Mutating a minibinder against a DUF4258 domain-containing protein

An arginine on a loop of the target, flanked by two histidines from a nearby helix, faced the acidic first helix of an 84-residue minibinder. The target was a DUF4258 domain-containing protein from Cyanophyceae. All structures and binding effects described here were computed, and none was measured in a laboratory.

Target sequence: MNSAEKSALIVELAQLGIKHTPEKIVKIAKQADGKIVFLEEGNSDSGLQHILKEHSLEFADQGIKQNQIPDVIITALTEGKMIGYQGRKKTRIIYEVNFNGKTHYIALTVSDNGYIVGANPRTYP

Starting binder: QTLEEILEEEKEIEEDLDDLFANPDEFDEEDGYDLIKIVEKKLNKKLSLKQKIELLQEVLKGRNSGYEPQSNMRKAVKRFVARQ

Co-folded model of the target and the binder:
Amino acid sequence: MNSAEKSALIVELAQLGIKHTPEKIVKIAKQADGKIVFLEEGNSDSGLQHILKEHSLEFADQGIKQNQIPDVIITALTEGKMIGYQGRKKTRIIYEVNFNGKTHYIALTVSDNGYIVGANPRTYP
Amino acid sequence: QTLEEILEEEKEIEEDLDDLFANPDEFDEEDGYDLIKIVEKKLNKKLSLKQKIELLQEVLKGRNSGYEPQSNMRKAVKRFVARQ
């Protein structure tokens, strides 16, 4: 994604009144239904840094390098197939996605406003 | 309990917290009960009524900060757990 495309989506977030920190956005994309999803740098408790703290070793065990984690998250949300969910509120969605020539299962918690809260890889559907 | 099992359980707890705090303005009474169960599992002990109230008050205070509410709610849980 080029800088102009990223900037346009960040402008759209602002126009929709969605809370975000534009200088901290690592990845942003629009899903097929028009929902904007975005990953912020965050900290140890939410966002990219939280995902890295909790799950980077699991991603690495599946051949996904730390610097590729933002890409696999966005690929799952834009190109993945929803195959299941977890939790009482069904807010953690399991995606089947092809990445680096392999099939992966990525569970993602995304808030209703598009903020990517957390992600983990799975070894099974 | 092996180290691998302990680490897997901790990951499940963190995933449950992601889910629980995903939409802070929709955090309800059932979410509060779920949170108490998660924290009791993490501490491997039951919470008193006073501790339950304290936990929920700290989490809701974190939610109402207006800045990064998901993060602040998790921080409130971490502070509560550390004081036990």
């Amino acid at each position: 994604m080029n800088s102009a495309e990223k900037s346009a989506l960040i402008v759209e977030l602002a126009q929709l009144g969605i809370k975000h920190t534009p200088e901290k956005i690592v990845k942003i994309a629009k899903q097929a239904d028009g929902k904007i999803v975005f990953l912020e740098e965050g900290n140890s408790d939410s966002g990219l840094q939280h995902i890295l703290k909790e799950h980077s070793l699991e991603f690495a065990d599946q051949g996904i390098k730390q610097n590729q984690i933002p890409d696999v998250i966005i690929t799952a949300l834009t190109e993945g197939k929803m195959i299941g969910y977890q939790g009482r509120k069904k807010t953690r969605i399991i995606y089947e996605v092809n990445f680096n020539g392999k099939t992966h299962y990525i569970a993602l918690t995304v808030s209703d406003n598009g903020y990517i809260v957390g992600a983990n890889p799975r070894t099974y559907p | 309990q092996t180290l691998e099992e302990i680490l897997e359980e901790e990951k499940e707890i963190e995933e449950d917290l992601d889910d629980l705090f995903a939409n802070p303005d929709e955090f309800d009474e059932e979410d509060g009960y779920d949170l108490i169960k998660i924290v009791e599992k993490k501490l491997n002990k039951k919470l008193s009524l006073k501790q339950k109230i304290e936990l929920l008050q700290e989490v809701l205070k974190g939610r109402n900060s207006g800045y990064e509410p998901q993060s602040n709610m998790r921080k409130a849980v971490k502070r509560f757990v550390a004081r036990q």

Each round mutated the running best, initially the starting binder. Target residues are labelled as such, and all others belong to the binder.

Round 1. Glu14Arg and Asp31Gly came together. Glu14, in helix 1, lay against the like-charged target Glu54, while Asp31, in helix 2, formed salt bridges with target Arg88 and Lys89. In terms of predicted binding, the pair made the binder inferior to the running best. Arg14 paired with target Glu54, but Gly31 had no steady contact and Asp18 lost its salt bridge to target Arg92. The new charge pair apparently could not offset the losses.

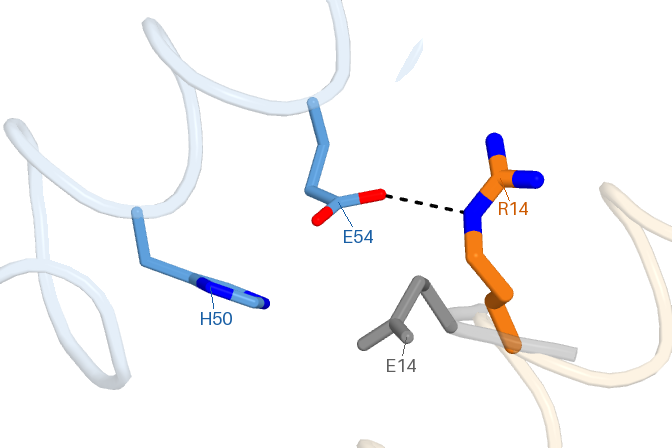
Glu14Arg beside target His50 and Glu54, with the old side chain gray, the new one orange and target residues blue. Here and below, any dashes link polar atoms that lie close in one sampled model; some don't hold up in repeat predictions, and the text doesn't count them.

Round 2. Asp28Glu lengthened a loop residue that grazed target Arg88 and Lys89, and Ser71Glu replaced a helix 4 serine hydrogen-bonded to target Asn43. The binder bearing both underperformed the running best in the prediction. Glu28 made no steady contact. Glu71 kept the hydrogen bond but brought negative charge near target Asp45, a possible source of repulsion.

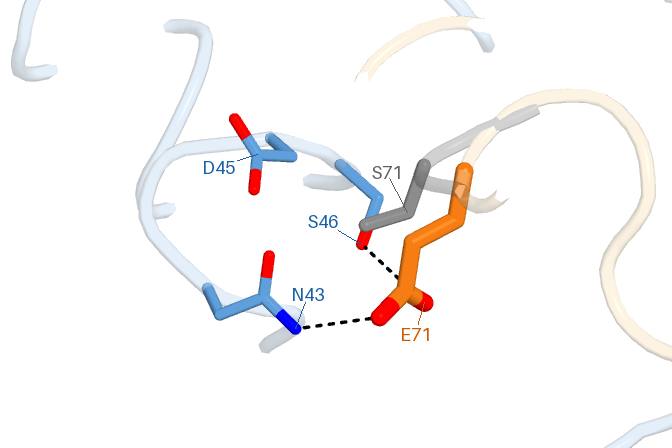
Ser71Glu with target Asn43, Asp45 and Ser46.

Round 3. Arg74Ser shortened a helix 4 residue that rested on target Asp45 and His50 and hydrogen-bonded to the former's backbone. It seemed inconsequential for predicted binding and was not kept. Ser74 still touched target Asp45, while Asp18 settled against target His50 and Ser71 bonded to target Asp45, perhaps compensating for the arginine.

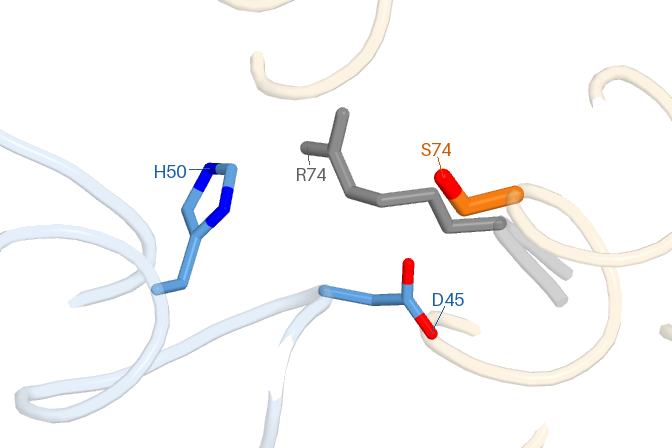
Arg74Ser with target Asp45 and His50.

Round 4. Glu14Ile and Glu15Lys removed adjacent acids from helix 1. Glu14 touched target Glu54, and Glu15 lay against target His55, Arg92 and Asn120, hydrogen-bonding to the last. Given these mutations, predicted binding dropped sharply, and no reliable bound arrangement emerged. A lysine facing target Arg92 could have been repelled, although either mutation might have been responsible.

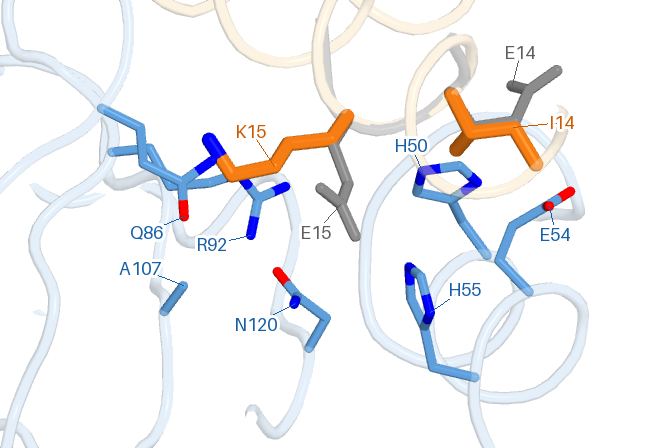
Glu14Ile and Glu15Lys, overlaid on the earlier design's pose, with target His50, Glu54, His55, Gln86, Arg92, Ala107 and Asn120.

Round 5. Glu14Tyr alone replaced the acid beside target Glu54 with an aromatic ring. Against the running best, the variant was predicted to bind much more weakly. Tyr14 found no steady partner, and earlier residues of helix 1 picked up contacts with target Arg122 and Tyr124. The bulky ring may have shifted the helix, outweighing any relief of charge repulsion.

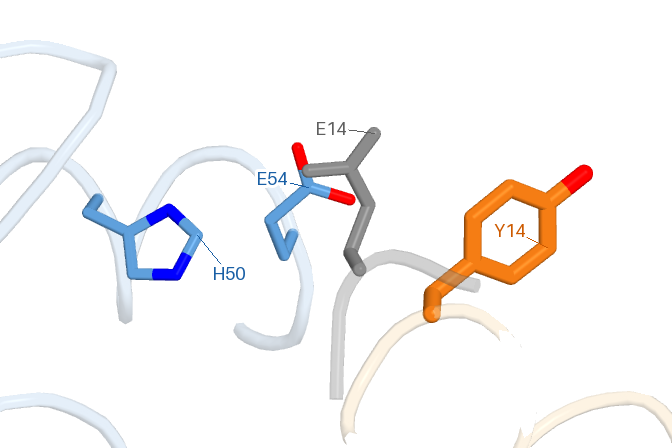
Glu14Tyr with target His50 and Glu54.

Round 6. Ser71Ala removed the hydroxyl that bonded to target Asn43. In terms of computed binding, it made the binder superior to the running best, and it was carried forward. Ala71 nestled against target Asp45, while Asp19 and Asp28 gained salt bridges to target Arg92 and Lys89, respectively. Alanine favors helices and is easier to bury than serine or glutamate, which probably suited this close approach.

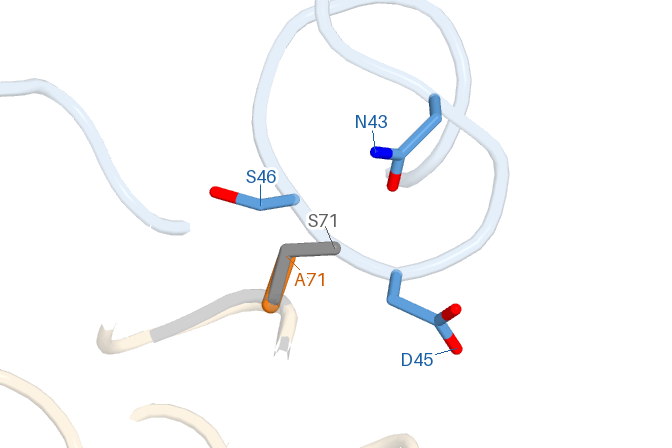
Ser71Ala with target Asn43, Asp45 and Ser46.

Round 7. Asn23Thr was paired with Glu30Asp. Asn23, in the loop after helix 1, hydrogen-bonded to target Ser111 and the backbone of target Asp112, and Glu30, in helix 2, formed a salt bridge with target Arg88. The modelled binder bearing both underperformed the running best by a wide margin. Both new residues merely brushed the target, and Ala22 lost its backbone bond to target Ser111. The replacements probably lacked the reach of the originals.

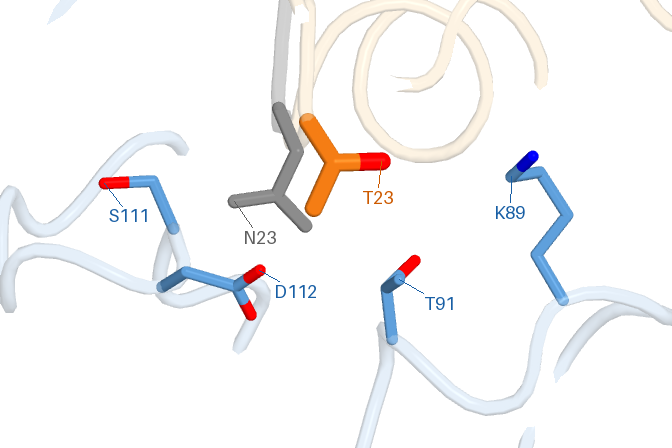
Asn23Thr with target Lys89, Thr91, Ser111 and Asp112.

Round 8. Asn23Gly removed the same hydrogen-bonding amide, and Asp34Gly removed a helix 2 salt bridge to target Arg88. Placed in the running best, they seemed strongly unfavorable to predicted binding. The binder could not be placed with confidence. Both rounds that changed Asn23 suggested its bonds mattered, although neither isolated it, and glycine may also have loosened helix 2.

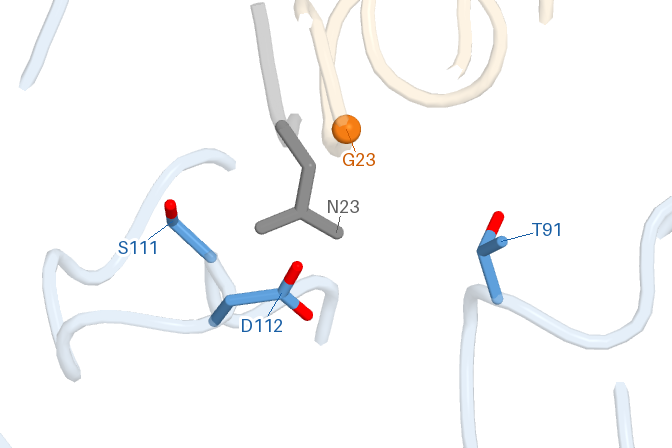
Asn23Gly with target Thr91, Ser111 and Asp112.

Round 9. Arg74Tyr and Lys78Ser altered helix 4, where Arg74 contacted target Asp45 and His50, and Lys78 formed a salt bridge with target Asp45. With these mutations, computed binding dropped. Tyr74 lay against the same target residues without hydrogen bonding, and Ser78 lost steady contact. Since serine had been tolerated at position 74, the likelier causes were the lost lysine charge or the tyrosine's bulk.

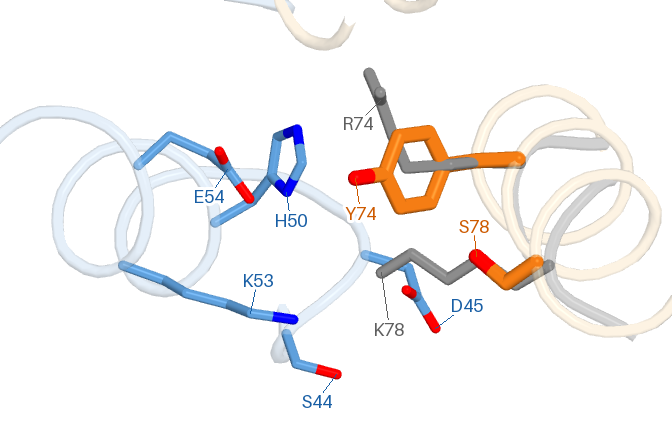
Arg74Tyr and Lys78Ser with target Ser44, Asp45, His50, Lys53 and Glu54.

Round 10. Asp18Asn came with Glu26Phe. Asp18, in helix 1, hydrogen-bonded to target His50, paired with target Arg92 and touched target Thr109 and Val117. The loop residue Glu26 bonded through its backbone to target Lys89. Compared with the running best, the variant was predicted to bind far more weakly. Phe26 kept the backbone bond, and Asn18 kept everything except the salt bridge. That pointed to the charge at position 18, though the phenylalanine may have contributed.

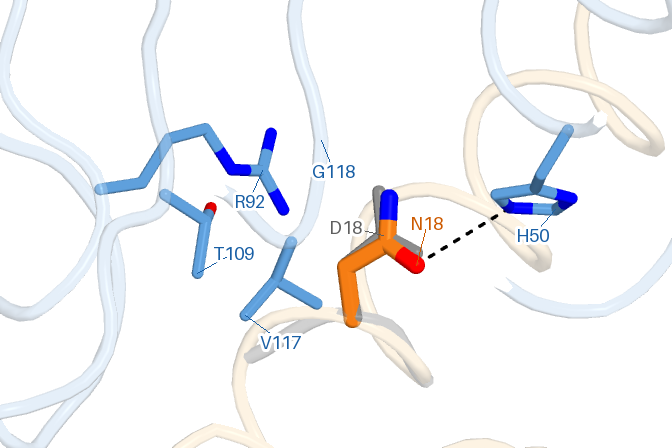
Asp18Asn with target His50, Arg92, Thr109, Val117 and Gly118.

Round 11. Asp18Ala removed the carboxylate between target His50 and Arg92, and Lys78Arg changed the base paired with target Asp45. For predicted binding, they made the binder far inferior to the running best. No dependable complex was obtained. Because arginine preserved the charge at position 78, suspicion again fell on the loss of Asp18.

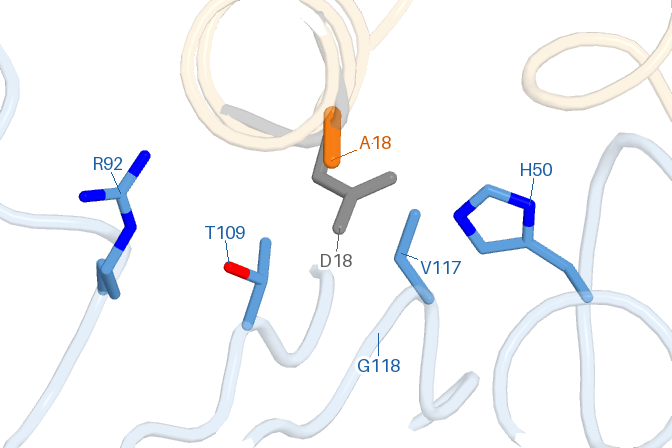
Asp18Ala with target His50, Arg92, Thr109, Val117 and Gly118.

Round 12. Glu14Asp shortened the acid beside target Glu54, and Asp19Glu lengthened a helix 1 acid that engaged target Arg92 and Thr109. The binder bearing both was predicted to perform like the running best, which stayed in place. Asp14 hydrogen-bonded to target His50 and His55, and Glu19 reached the loop around target Thr91. Asp18, Asn23 and Glu26 lost hydrogen bonds, so gains and losses may have cancelled.

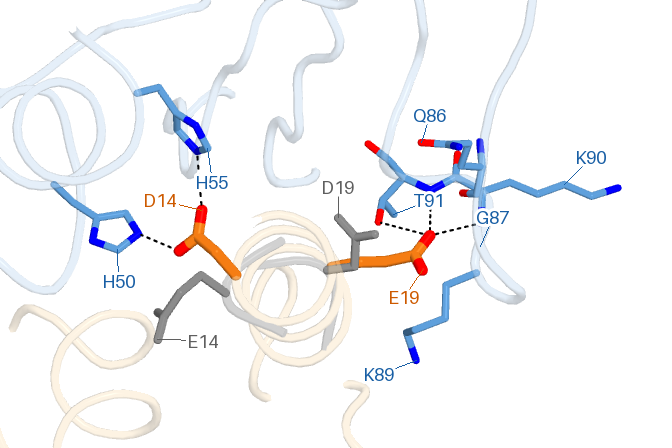
Glu14Asp and Asp19Glu with target His50, His55, Gln86, Gly87, Lys89, Lys90 and Thr91.

Round 13. Glu68Asn changed a loop residue that bonded to target Asn43 near the like-charged target Glu40, and Gln70Tyr changed a helix 4 residue resting on target Tyr115. Together they seemed favorable to predicted binding, and both were carried forward. Asn68 hydrogen-bonded to target Ser46. Tyr70 covered target Ser111, Tyr115 and Val117 and hydrogen-bonded to the serine. Broader packing, reduced repulsion or both could have explained the gain.

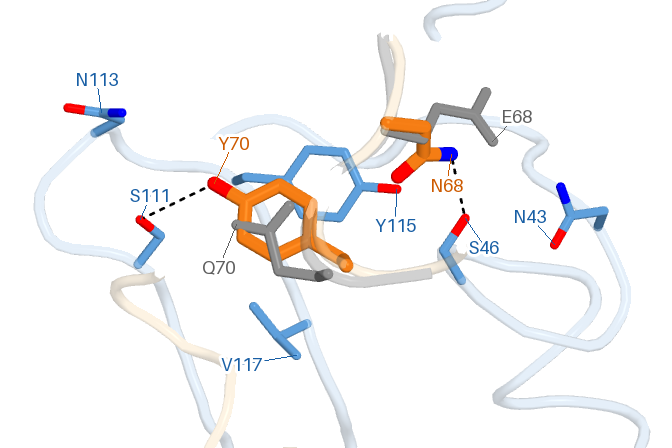
Glu68Asn and Gln70Tyr with target Asn43, Ser46, Ser111, Asn113, Tyr115 and Val117.

Round 14. Ala22Leu enlarged a residue at the end of helix 1 whose backbone bonded to target Ser111. Given this mutation, expected binding dropped steeply, and the model found no trustworthy pose. A backbone hydrogen bond requires close approach, which probably left no room for leucine.

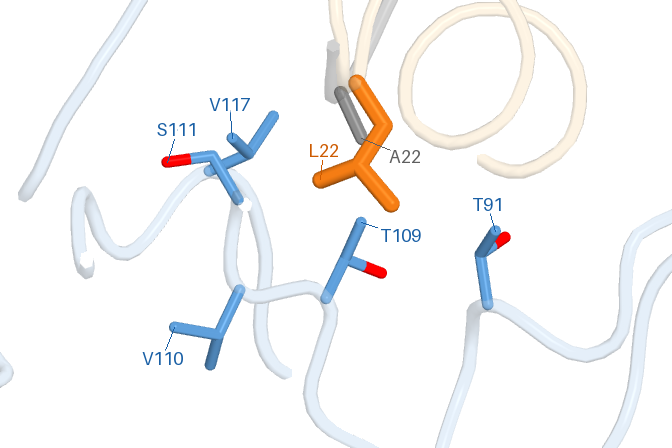
Ala22Leu with target Thr91, Thr109, Val110, Ser111 and Val117.

Round 15. Asp31Ser removed the helix 2 acid paired with target Arg88 and Lys89. The variant and the running best were predicted to bind about equally, so it was not adopted. Ser31 made no steady contact, and Asp34 switched from target Arg88 to Lys89. Exposed salt bridges compete with water, and these were apparently replaceable.

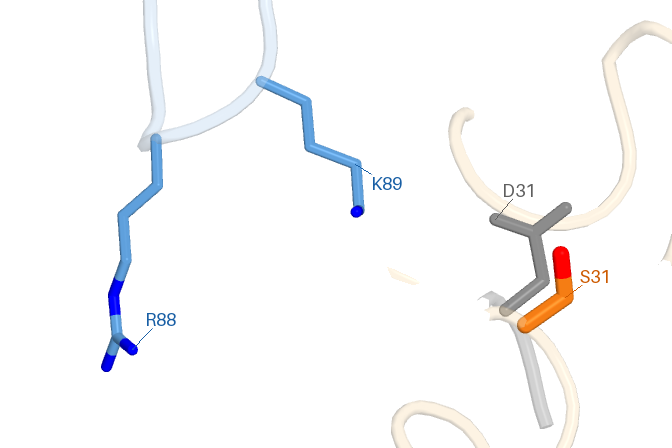
Asp31Ser with target Arg88 and Lys89.

Round 16. Glu15Ile was combined with Asp31Ser. Glu15 lay against target His55, paired with target Arg92 and bonded to target Asn120, while Asp31 still met target Arg88 and Lys89. In terms of predicted binding, the pair made the binder superior to the running best, and both were retained. Ile15 packed against target His55 and Arg92, and Ser31 again lacked a steady partner. Since Asp31Ser alone had been neutral, the isoleucine probably supplied the gain, covering the histidine ring and arginine stem without burying a charge.

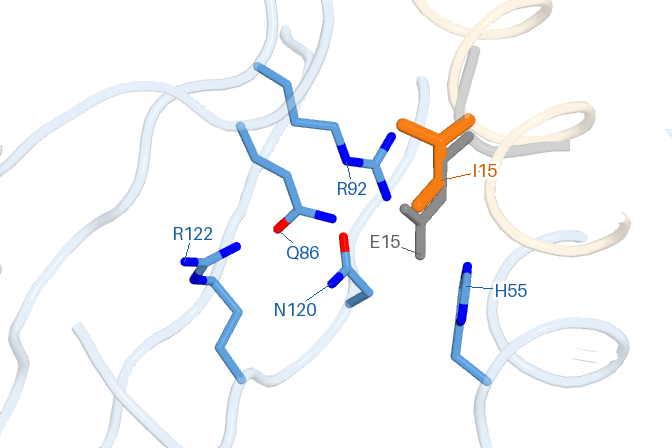
Glu15Ile with target His55, Gln86, Arg92, Asn120 and Arg122.

Round 17. Asp19Glu was paired with Tyr70Asn. Asp19 touched target Thr91 and Arg92 and bonded to target Thr109, while Tyr70 covered target Ser111, Tyr115 and Val117 and bonded to target Ser111 and Asn113. The binder bearing both underperformed the running best in the prediction. Glu19 bonded to the backbone of the target loop from Arg88 to Arg92, but Asn70 only skimmed the surface, and Ile15 left target His55. Glu19 had been tolerated in round 12, making the lost ring the likelier, though unproven, cause.

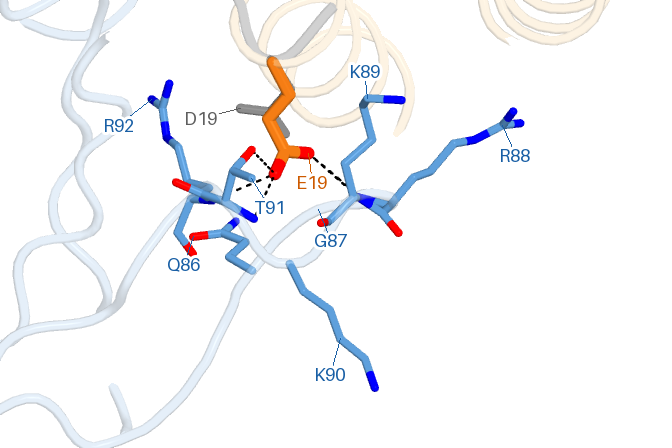
Asp19Glu with target Gln86, Gly87, Arg88, Lys89, Lys90, Thr91 and Arg92.

The best design overall came from round 16 and carried Glu15Ile, Asp31Ser, Glu68Asn, Gln70Tyr and Ser71Ala. Its interface was modelled confidently, and it was predicted to bind far better than the starting binder.

Final binder: QTLEEILEEEKEIEIDLDDLFANPDEFDEESGYDLIKIVEKKLNKKLSLKQKIELLQEVLKGRNSGYNPYANMRKAVKRFVARQ

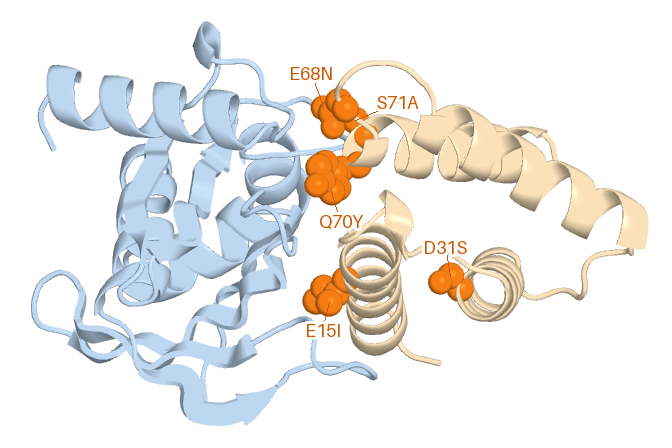
The whole final complex, with the target pale blue, the binder pale orange and side chains that differ from the start as orange spheres.

The predictions favored an interface carried by helix 1, the loop after it and helix 4. Along helix 1, they favored an acid at 14, nonpolar isoleucine at 15 against target His55 and Arg92, aspartate at 18 between target His50 and Arg92, and a small residue at 22. Asparagine at 23 suited the loop at target Ser111 and Asp112. Around helix 4, they favored neutral asparagine at 68, tyrosine at 70 over target Tyr115 and Val117, and alanine at 71 and lysine at 78 facing target Asp45. The preferences at 18, 23, 68, 70 and 78 rested on paired mutations and were less certain, while Asp31 and Arg74 could each give way to serine.

The predictions argued most directly against bulk at 14 and 22. Paired mutations also cautioned against positive charge at 15, negative charge at 71, and giving up the carboxylate at 18, the amide at 23 or the ring at 70.